The starting design is a 63-residue minibinder that lays three strands and a helix against the β-sheet of its target, holo-[acyl-carrier-protein] synthase from Bacillales.

Target sequence: MIFGIGLDIQSIAQIDASIRKQGEYFLRRIYTGQEIDYCSSKENASQHFAARWAVKEAFSKAAGTGIARGLCFRDVETVHLKTGQPHIVLYGKALDLCEQHDLRVLVSITHSEEYAAAQIILCSRLEDE

Starting binder sequence: SKYTRIEVLAEPDKNKPGRYFIIVIITVKKTGKKLKLALPNLTKKEARQFLRLLKAQGFEILN

In silico complex, binder last:
């Protein structure tokens, strides 16, 4: 059963402008320390920040009205395994929602030079095999 | 959406018989450029259910 789906696209230039204008306050409101460390270590940091923002927005859309008072973006953390595969770690009300409904999180991420996009699907187990 | 066109399809994984991708194609209306999202490793039943729900939410389903 699909609980919800979210899609989001972010301008890398607009994210870069926001980071330059607001700096540390913007980053800490939106991103976890691990996300900041990872993205800032990359040559094209704004691309990676934009991708994580798109994930957080997509998750918010997939959750719909299931999270009272809205989503805290730091509760949806994107991490990369050594293989480069993205993985979502949840905290707070985002985690509570998925535990309450026995939901798994499906994520995909893509980008170009100009945009980052993410898809989130929240679904219960349909069939394992 | 005002700025994007979103199209969705299921595609069998040629390298994993019985497994499917859900493919989302995003066209940026301003530039015509396309971005592609792919969710791999779905069973046939999962892919069909995802497409049915996405169609019910108003997404355009391709064959």
């Amino acid at each position: 059963m699909i609980f919800g789906i979210g899609l989001d696209i972010q301008s890398i230039a607009q994210i870069d402008a926001s980071i330059r204008k607001q700096g540390e306050y913007f980053l800490r409101r939106i991103y976890t320390g691990q996300e900041i460390d990872y993205c800032s270590s990359k040559e094209n940091a704004s691309q990676h920040f934009a991708a994580r923002w798109a994930v957080k927005e997509a998750f918010s859309k997939a959750a719909g009205t299931g999270i009272a008072r809205g989503l805290c973006f730091r509760d949806v953390e994107t991490v990369h395994l050594k293989t480069g595969q993205p993985h979502i770690v949840l905290y707070g009300k985002a985690l509570d929602l998925c535990e309450q409904h026995d939901l798994r999180v499906l994520v995909s991420i893509t980008h170009s030079e100009e945009y980052a996009a993410a898809q989130i699907i929240l679904c219960s187990r349909l069939e394992d095999e | 959406s005002k700025y994007t066109r979103i199209e969705v399809l299921a595609e069998p994984d040629k390298n994993k018989p019985g497994r499917y991708f859900i493919i989302v194609i995003i066209t940026v209306k301003k530039t015509g450029k396309k971005l592609k999202l792919a969710l791999p490793n779905l069973t046939k039943k999962e892919a069909r259910q995802f497409l049915r729900l996405l169609k019910a939410q108003g997404f355009e389903i391709l064959n």

The binder's third strand runs alongside target residues 106 to 112, with a backbone hydrogen bond from binder K36 to target T110. Its helix covers target I2, I5 and I121, while its first two strands meet target L7, I9 and Y115. Nothing here is measured in a lab: the structures are predictions, and each effect is judged from the computed interface. Each mutant is made from, and compared with, the best design so far, called the incumbent.

## Mutant 1

What does F to M at position 50, in the binder's helix, do?

It is predicted to be neutral, and the incumbent stays. F50 rests against target I2, I121 and C123; methionine keeps the first two and trades C123 for I5. A flexible hydrophobic chain seems an adequate substitute for the ring.

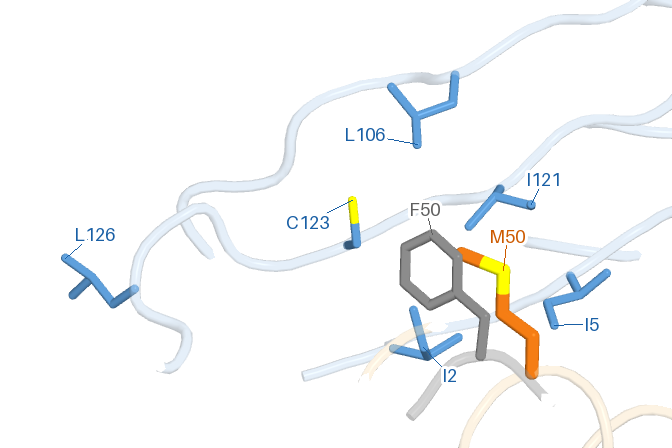
F to M at position 50 near target I2, I5, I121 and C123, with the old side chain gray, the new one orange and target residues blue. Only one of the repeated predictions is pictured each time, with dashes for its possible hydrogen bonds; the text counts only contacts that most of the models share.

## Mutant 2

How does E to Q at position 7, in the first strand, fare?

The mutant ranks worse and is dropped. Binder E7 has no consistent contact with the target, and the mutant cannot be placed reliably, so the contacts do not explain the cost of removing this charge.

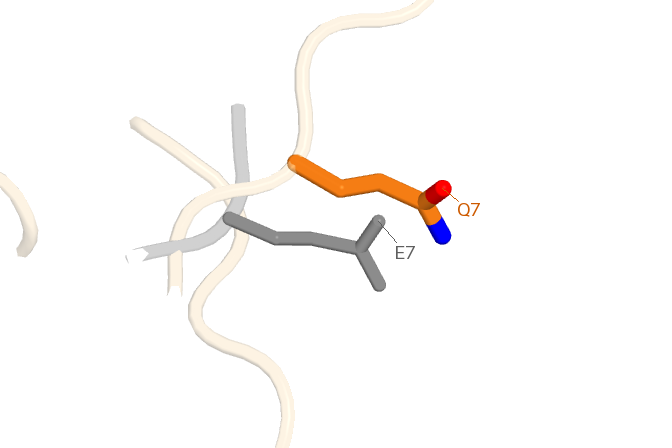
E to Q at position 7, with no target residue near enough to draw.

## Mutant 3

What follows from pairing L to T at position 35 with L to N at position 37, both in the third strand?

The pair is predicted to diminish binding sharply. In the incumbent, L35 covers target T110 to S112 and Y115, while L37 covers S108 to T110, A117 and A118. The mutant has no dependable bound arrangement. Lost hydrophobic packing is a likely cause, though this comparison cannot apportion the blame.

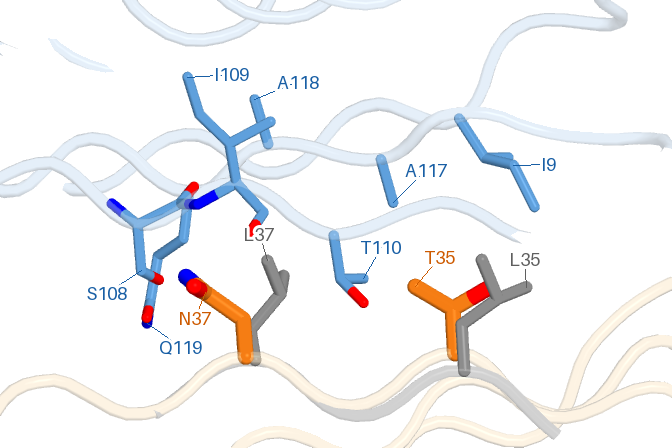
L to N at position 37 and L to T at position 35, overlaid on the earlier design's pose near target S108, I109, T110 and A117.

## Mutant 4

Does L to H at position 39, farther along the third strand, change the ranking?

It ranks about the same and is not kept. Histidine gives up leucine's contact with target L106, retains V107, S108, Q119 and I121, and hydrogen-bonds to Q119. Elsewhere, binder Q57 bonds to the backbone of target I5, and binder L35 leaves target Y115. Gains and losses may cancel.

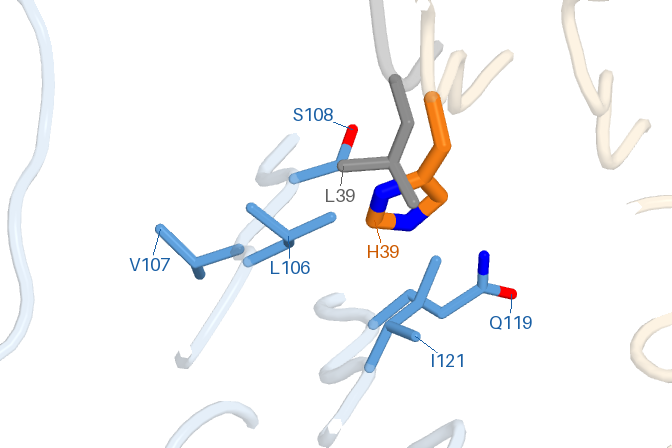
L to H at position 39 beside target L106, S108, Q119 and I121.

## Mutant 5

What happens with L to D at position 37?

The mutant underperforms heavily in silico. Leucine's packing against the target's sheet gives way to a complex too uncertain to interpret. Aspartate is shorter and charged, and burying it near target I109 and A117 would probably cost it water without supplying a partner charge.

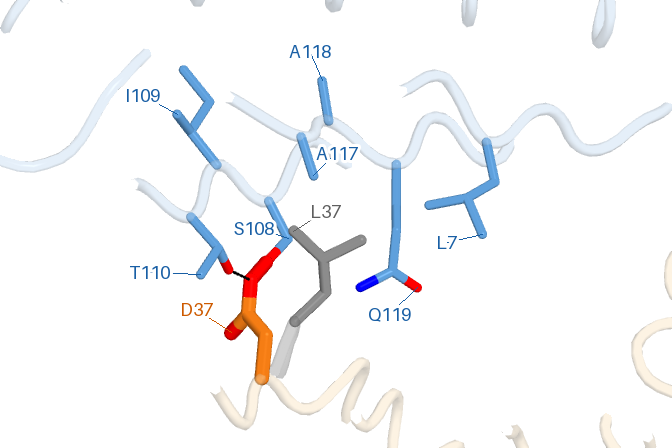
L to D at position 37 near target S108, I109, T110 and A117.

## Mutant 6

And L to T at position 37?

This ranks worse, again without a trustworthy placement. Threonine is uncharged and has a methyl group, which may explain a milder penalty than aspartate's, but it probably cannot fill leucine's space between the target strands carrying I109 and A117.

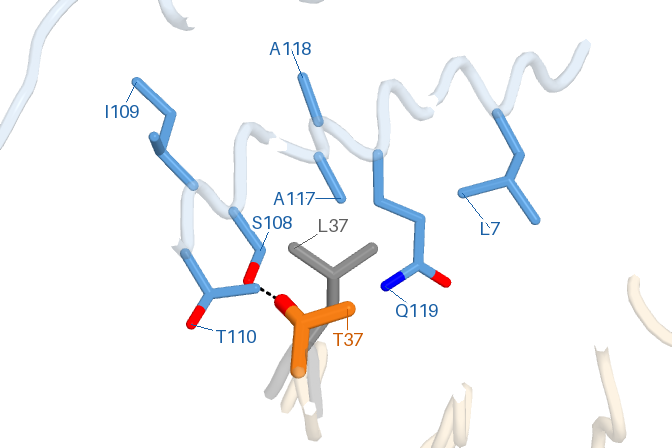
L to T at position 37 near target I109, T110, A117 and A118.

## Mutant 7

What is the effect of L to K at position 53, in the helix?

Predicted binding is essentially unchanged. Leucine touches target I2; lysine touches I2 and I5 and hydrogen-bonds to the I2 backbone, while binder K33 loses its salt bridge to target E114. Lysine's long hydrocarbon stem plausibly stands in for leucine. The incumbent keeps L53.

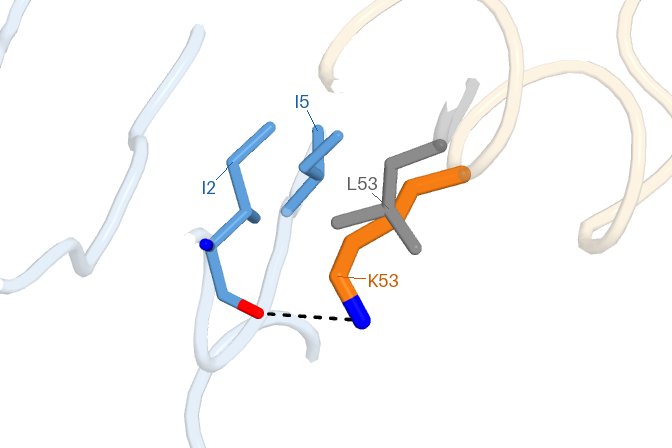
L to K at position 53 beside target I2 and I5.

## Mutant 8

How does V to I at position 28, in the second strand, compare?

It ranks level with the starting design, which remains the incumbent. Either side chain leans on target Y115, so the extra carbon finds no new partner. Binder L35 loses contact with target T110 and Y115, at no evident net cost.

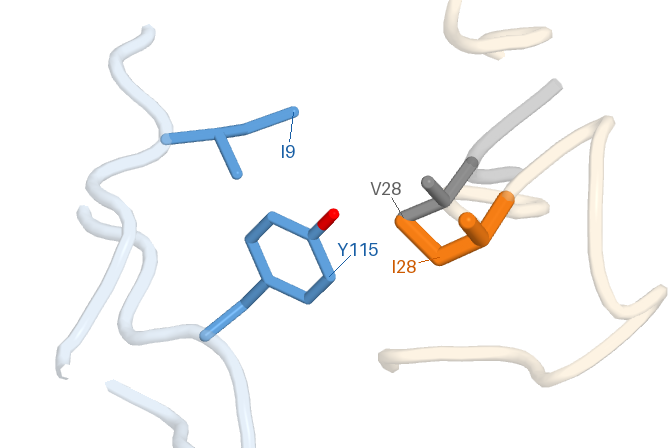
V to I at position 28 near target I9 and Y115.

## Mutant 9

What does L to Y at position 54, in the helix, bring?

It is predicted to boost binding greatly, and this mutant becomes the incumbent. Tyrosine preserves leucine's packing against target I5 and adds a hydrogen bond to target Q119. A ring tipped with a hydroxyl appears well suited to a spot where a hydrophobic side chain lies near an amide.

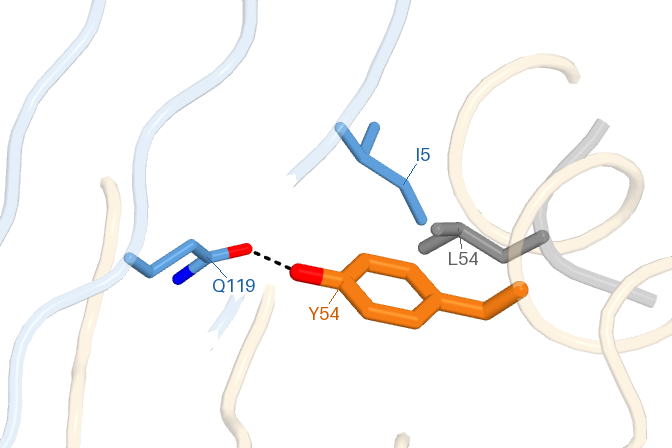
L to Y at position 54 with target I5 and Q119.

## Mutant 10

With Y54 in place, how does L to T at position 35 fare alone?

It is predicted to be strongly deleterious. Leucine spans target T110, H111, S112 and Y115, whereas threonine reaches only S112. New contacts elsewhere, binder I6 with target I9 and binder Q49 with target I2, do not compensate. The site apparently needs a longer nonpolar chain, and L35 stays.

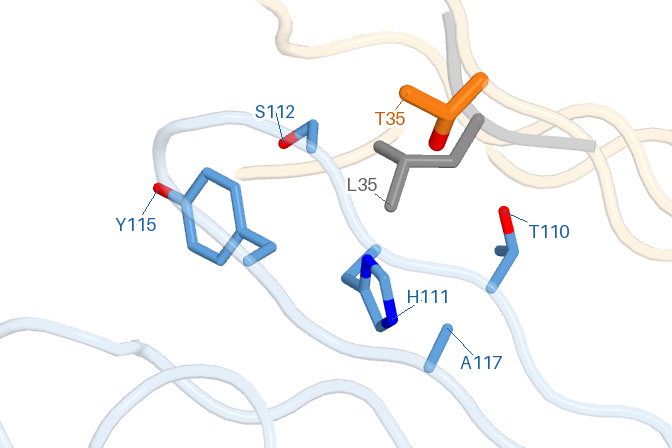
L to T at position 35 near target T110, H111, S112 and Y115.

## Mutant 11

What about L to T at position 39?

The mutant outperforms the incumbent in silico and replaces it. Threonine keeps leucine's contacts with target L106 and I121 and adds hydrogen bonds to S108 and Q119. Binder N41 gains a backbone bond to target R104 and binder L42 meets target L106, although Y54 loses its bond to Q119. A small hydroxyl-bearing residue may fit this partly polar patch more neatly than the bulkier histidine tried earlier.

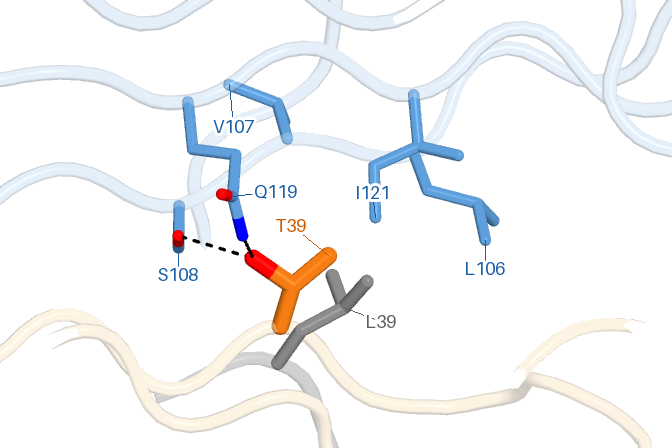
L to T at position 39 among target L106, S108, Q119 and I121.

## Mutant 12

In a binder carrying T39 and Y54, what does F to I at position 50 do?

It ranks far better and is carried forward. Isoleucine holds on to target I2, I5 and I121 but drops the ring's contact with Q119. Binder E46 now reaches target I2 and Y54 reaches target L7, while N41's backbone bond disappears. A compact, branched side chain may let the helix settle better. Methionine's neutral result comes from a different background, so the two are not directly comparable.

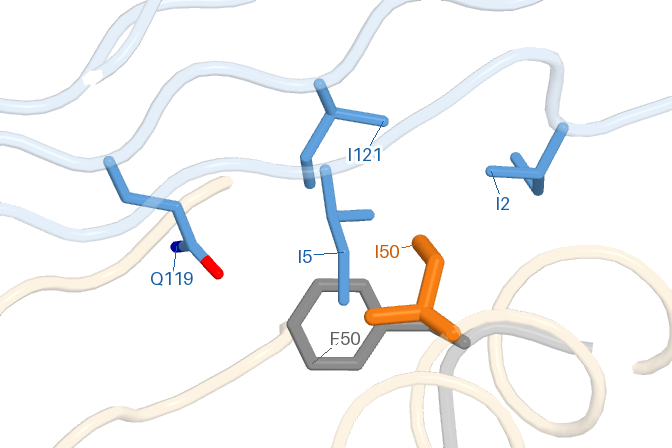
F to I at position 50 among target I2, I5, Q119 and I121.

## Mutant 13

How do T to F at position 4, in the first strand, and I to V at position 50 perform together?

They are predicted to be beneficial, and both enter the incumbent. T4 only grazes target I9, whereas phenylalanine lies against I9 and Y115. Valine keeps isoleucine's partners, and binder I22 gains a backbone hydrogen bond to target Q119. The added aromatic packing is a plausible cause, but this mutant alone cannot separate the edits.

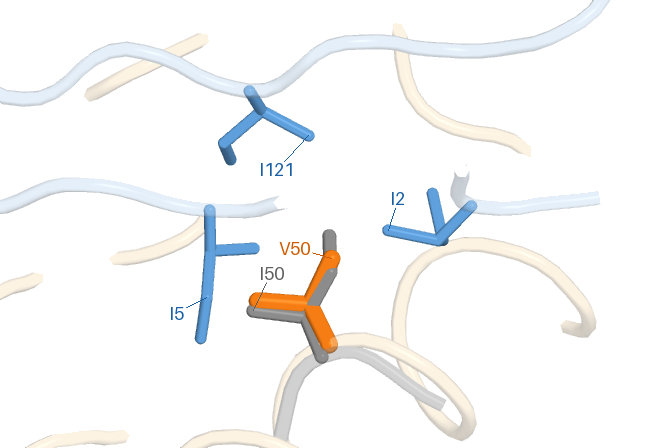
I to V at position 50 with target I2, I5 and I121.

## Mutant 14

What comes of V to N at position 24, in the second strand?

The ranking hardly moves, so V24 stays. Asparagine exchanges valine's packing against target L7 for a hydrogen bond to target Q119. Meanwhile binder I22 loses its bond to Q119 and binder F59 parts from L7, which suggests an even trade.

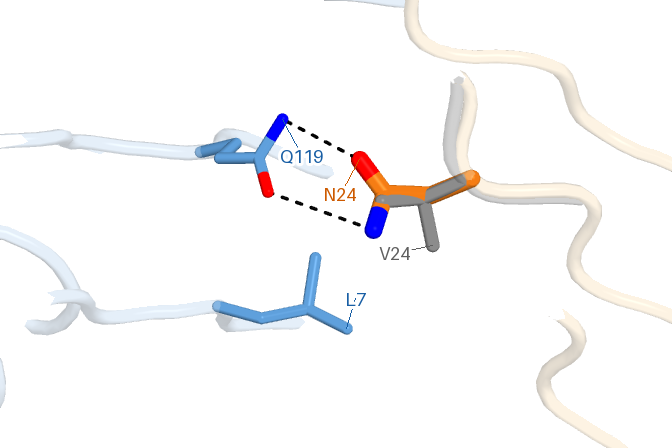
V to N at position 24 near target L7 and Q119.

## Mutant 15

Does A to L at position 38, in the third strand, matter?

It is predicted to be neutral and is left behind. Both residues merely brush target S108. Side chains alternate faces along a strand, so this one probably points away from the surface that binder L37 and T39 engage.

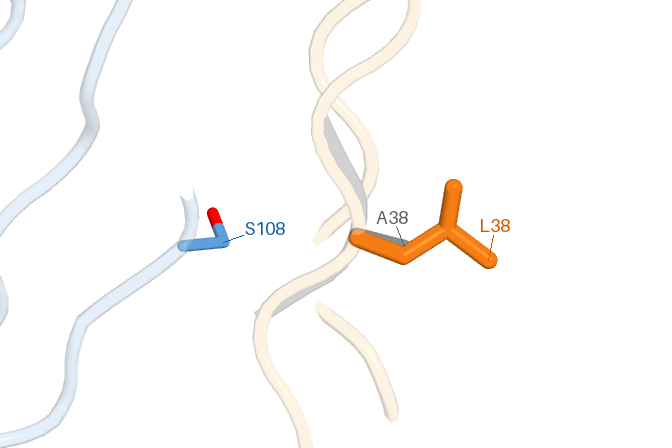
A to L at position 38 beside target S108.

## Mutant 16

What happens with V to I at position 50, with F4 retained?

The mutant performs on a par with the incumbent in silico, and V50 remains. Both side chains contact target I2, I5 and I121. Since they appear interchangeable here, the gain in mutant 13 most likely comes from F4.

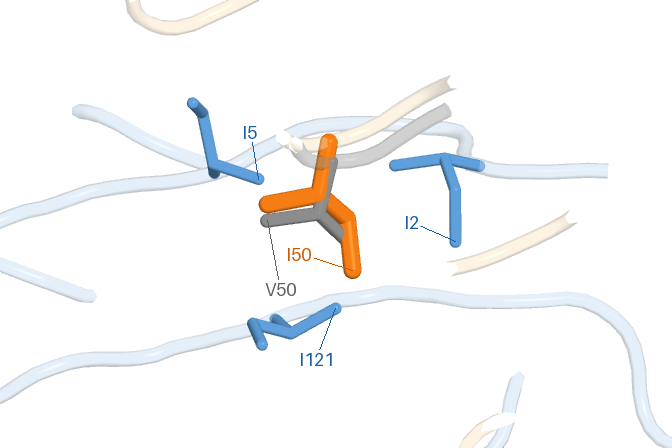
V to I at position 50 with target I2, I5 and I121.

## Mutant 17

How does L to M at position 35 combine with E to Q at position 46, in the helix?

Together they leave predicted binding about where it is, and neither is adopted. Methionine keeps all of leucine's partners, consistent with a need for nonpolar reach. Glutamine stays on target I2, swaps C123 for E129 and loses glutamate's salt bridge to target R104. That bridge looks dispensable, though the edits could offset each other.

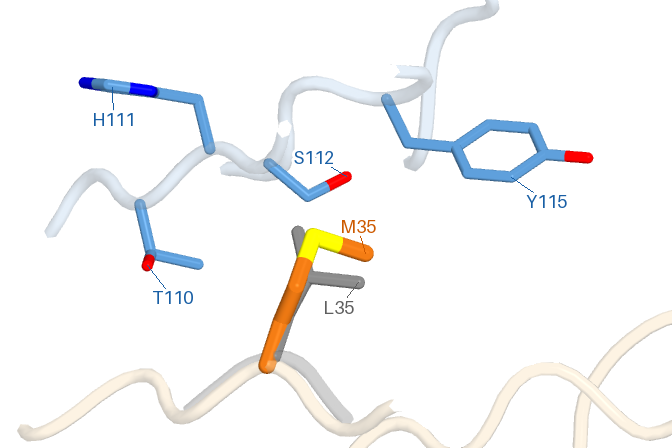
L to M at position 35 near target T110, H111, S112 and Y115.

## Mutant 18

Where does L to T at position 42, in the third strand, rank?

It ranks alongside the incumbent, which stands. Leucine sits against target L106 and I121, while threonine only skims these and R104. Close packing here seems to contribute little.

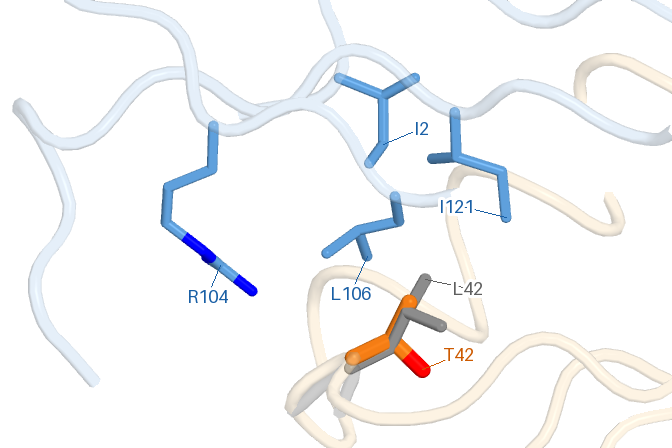
L to T at position 42 near target R104, L106 and I121.

## What this target wants

The best design overall is mutant 13, which ranks far better than the start and has a confidently predicted interface. It carries T to F at position 4, L to T at position 39, F to V at position 50 and L to Y at position 54.

Final binder sequence: SKYFRIEVLAEPDKNKPGRYFIIVIITVKKTGKKLKLATPNLTKKEARQVLRLYKAQGFEILN

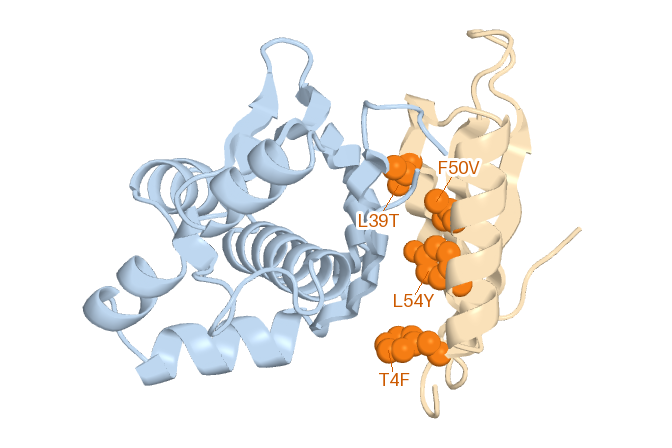
The whole final complex, with the target pale blue, the binder pale orange and side chains that differ from the start as orange spheres.

The predictions favor a third strand that hydrogen-bonds along the target's sheet, with a long hydrophobic residue at binder position 35, leucine at 37, and a small hydrogen-bonding threonine at 39 facing target S108 and Q119. In the helix, they favor compact valine or isoleucine at 50, against target I2, I5 and I121, and tyrosine at 54, within reach of target I5 and Q119. Phenylalanine at 4 appears to help by covering target I9 and Y115.

Binder positions 24, 28, 38, 42 and 53 tolerate the substitutions tried but gain nothing from them. The predictions argue against removing the charge of binder E7, for reasons that remain unclear, and above all against short polar residues at 35 or 37 and a negative charge at 37.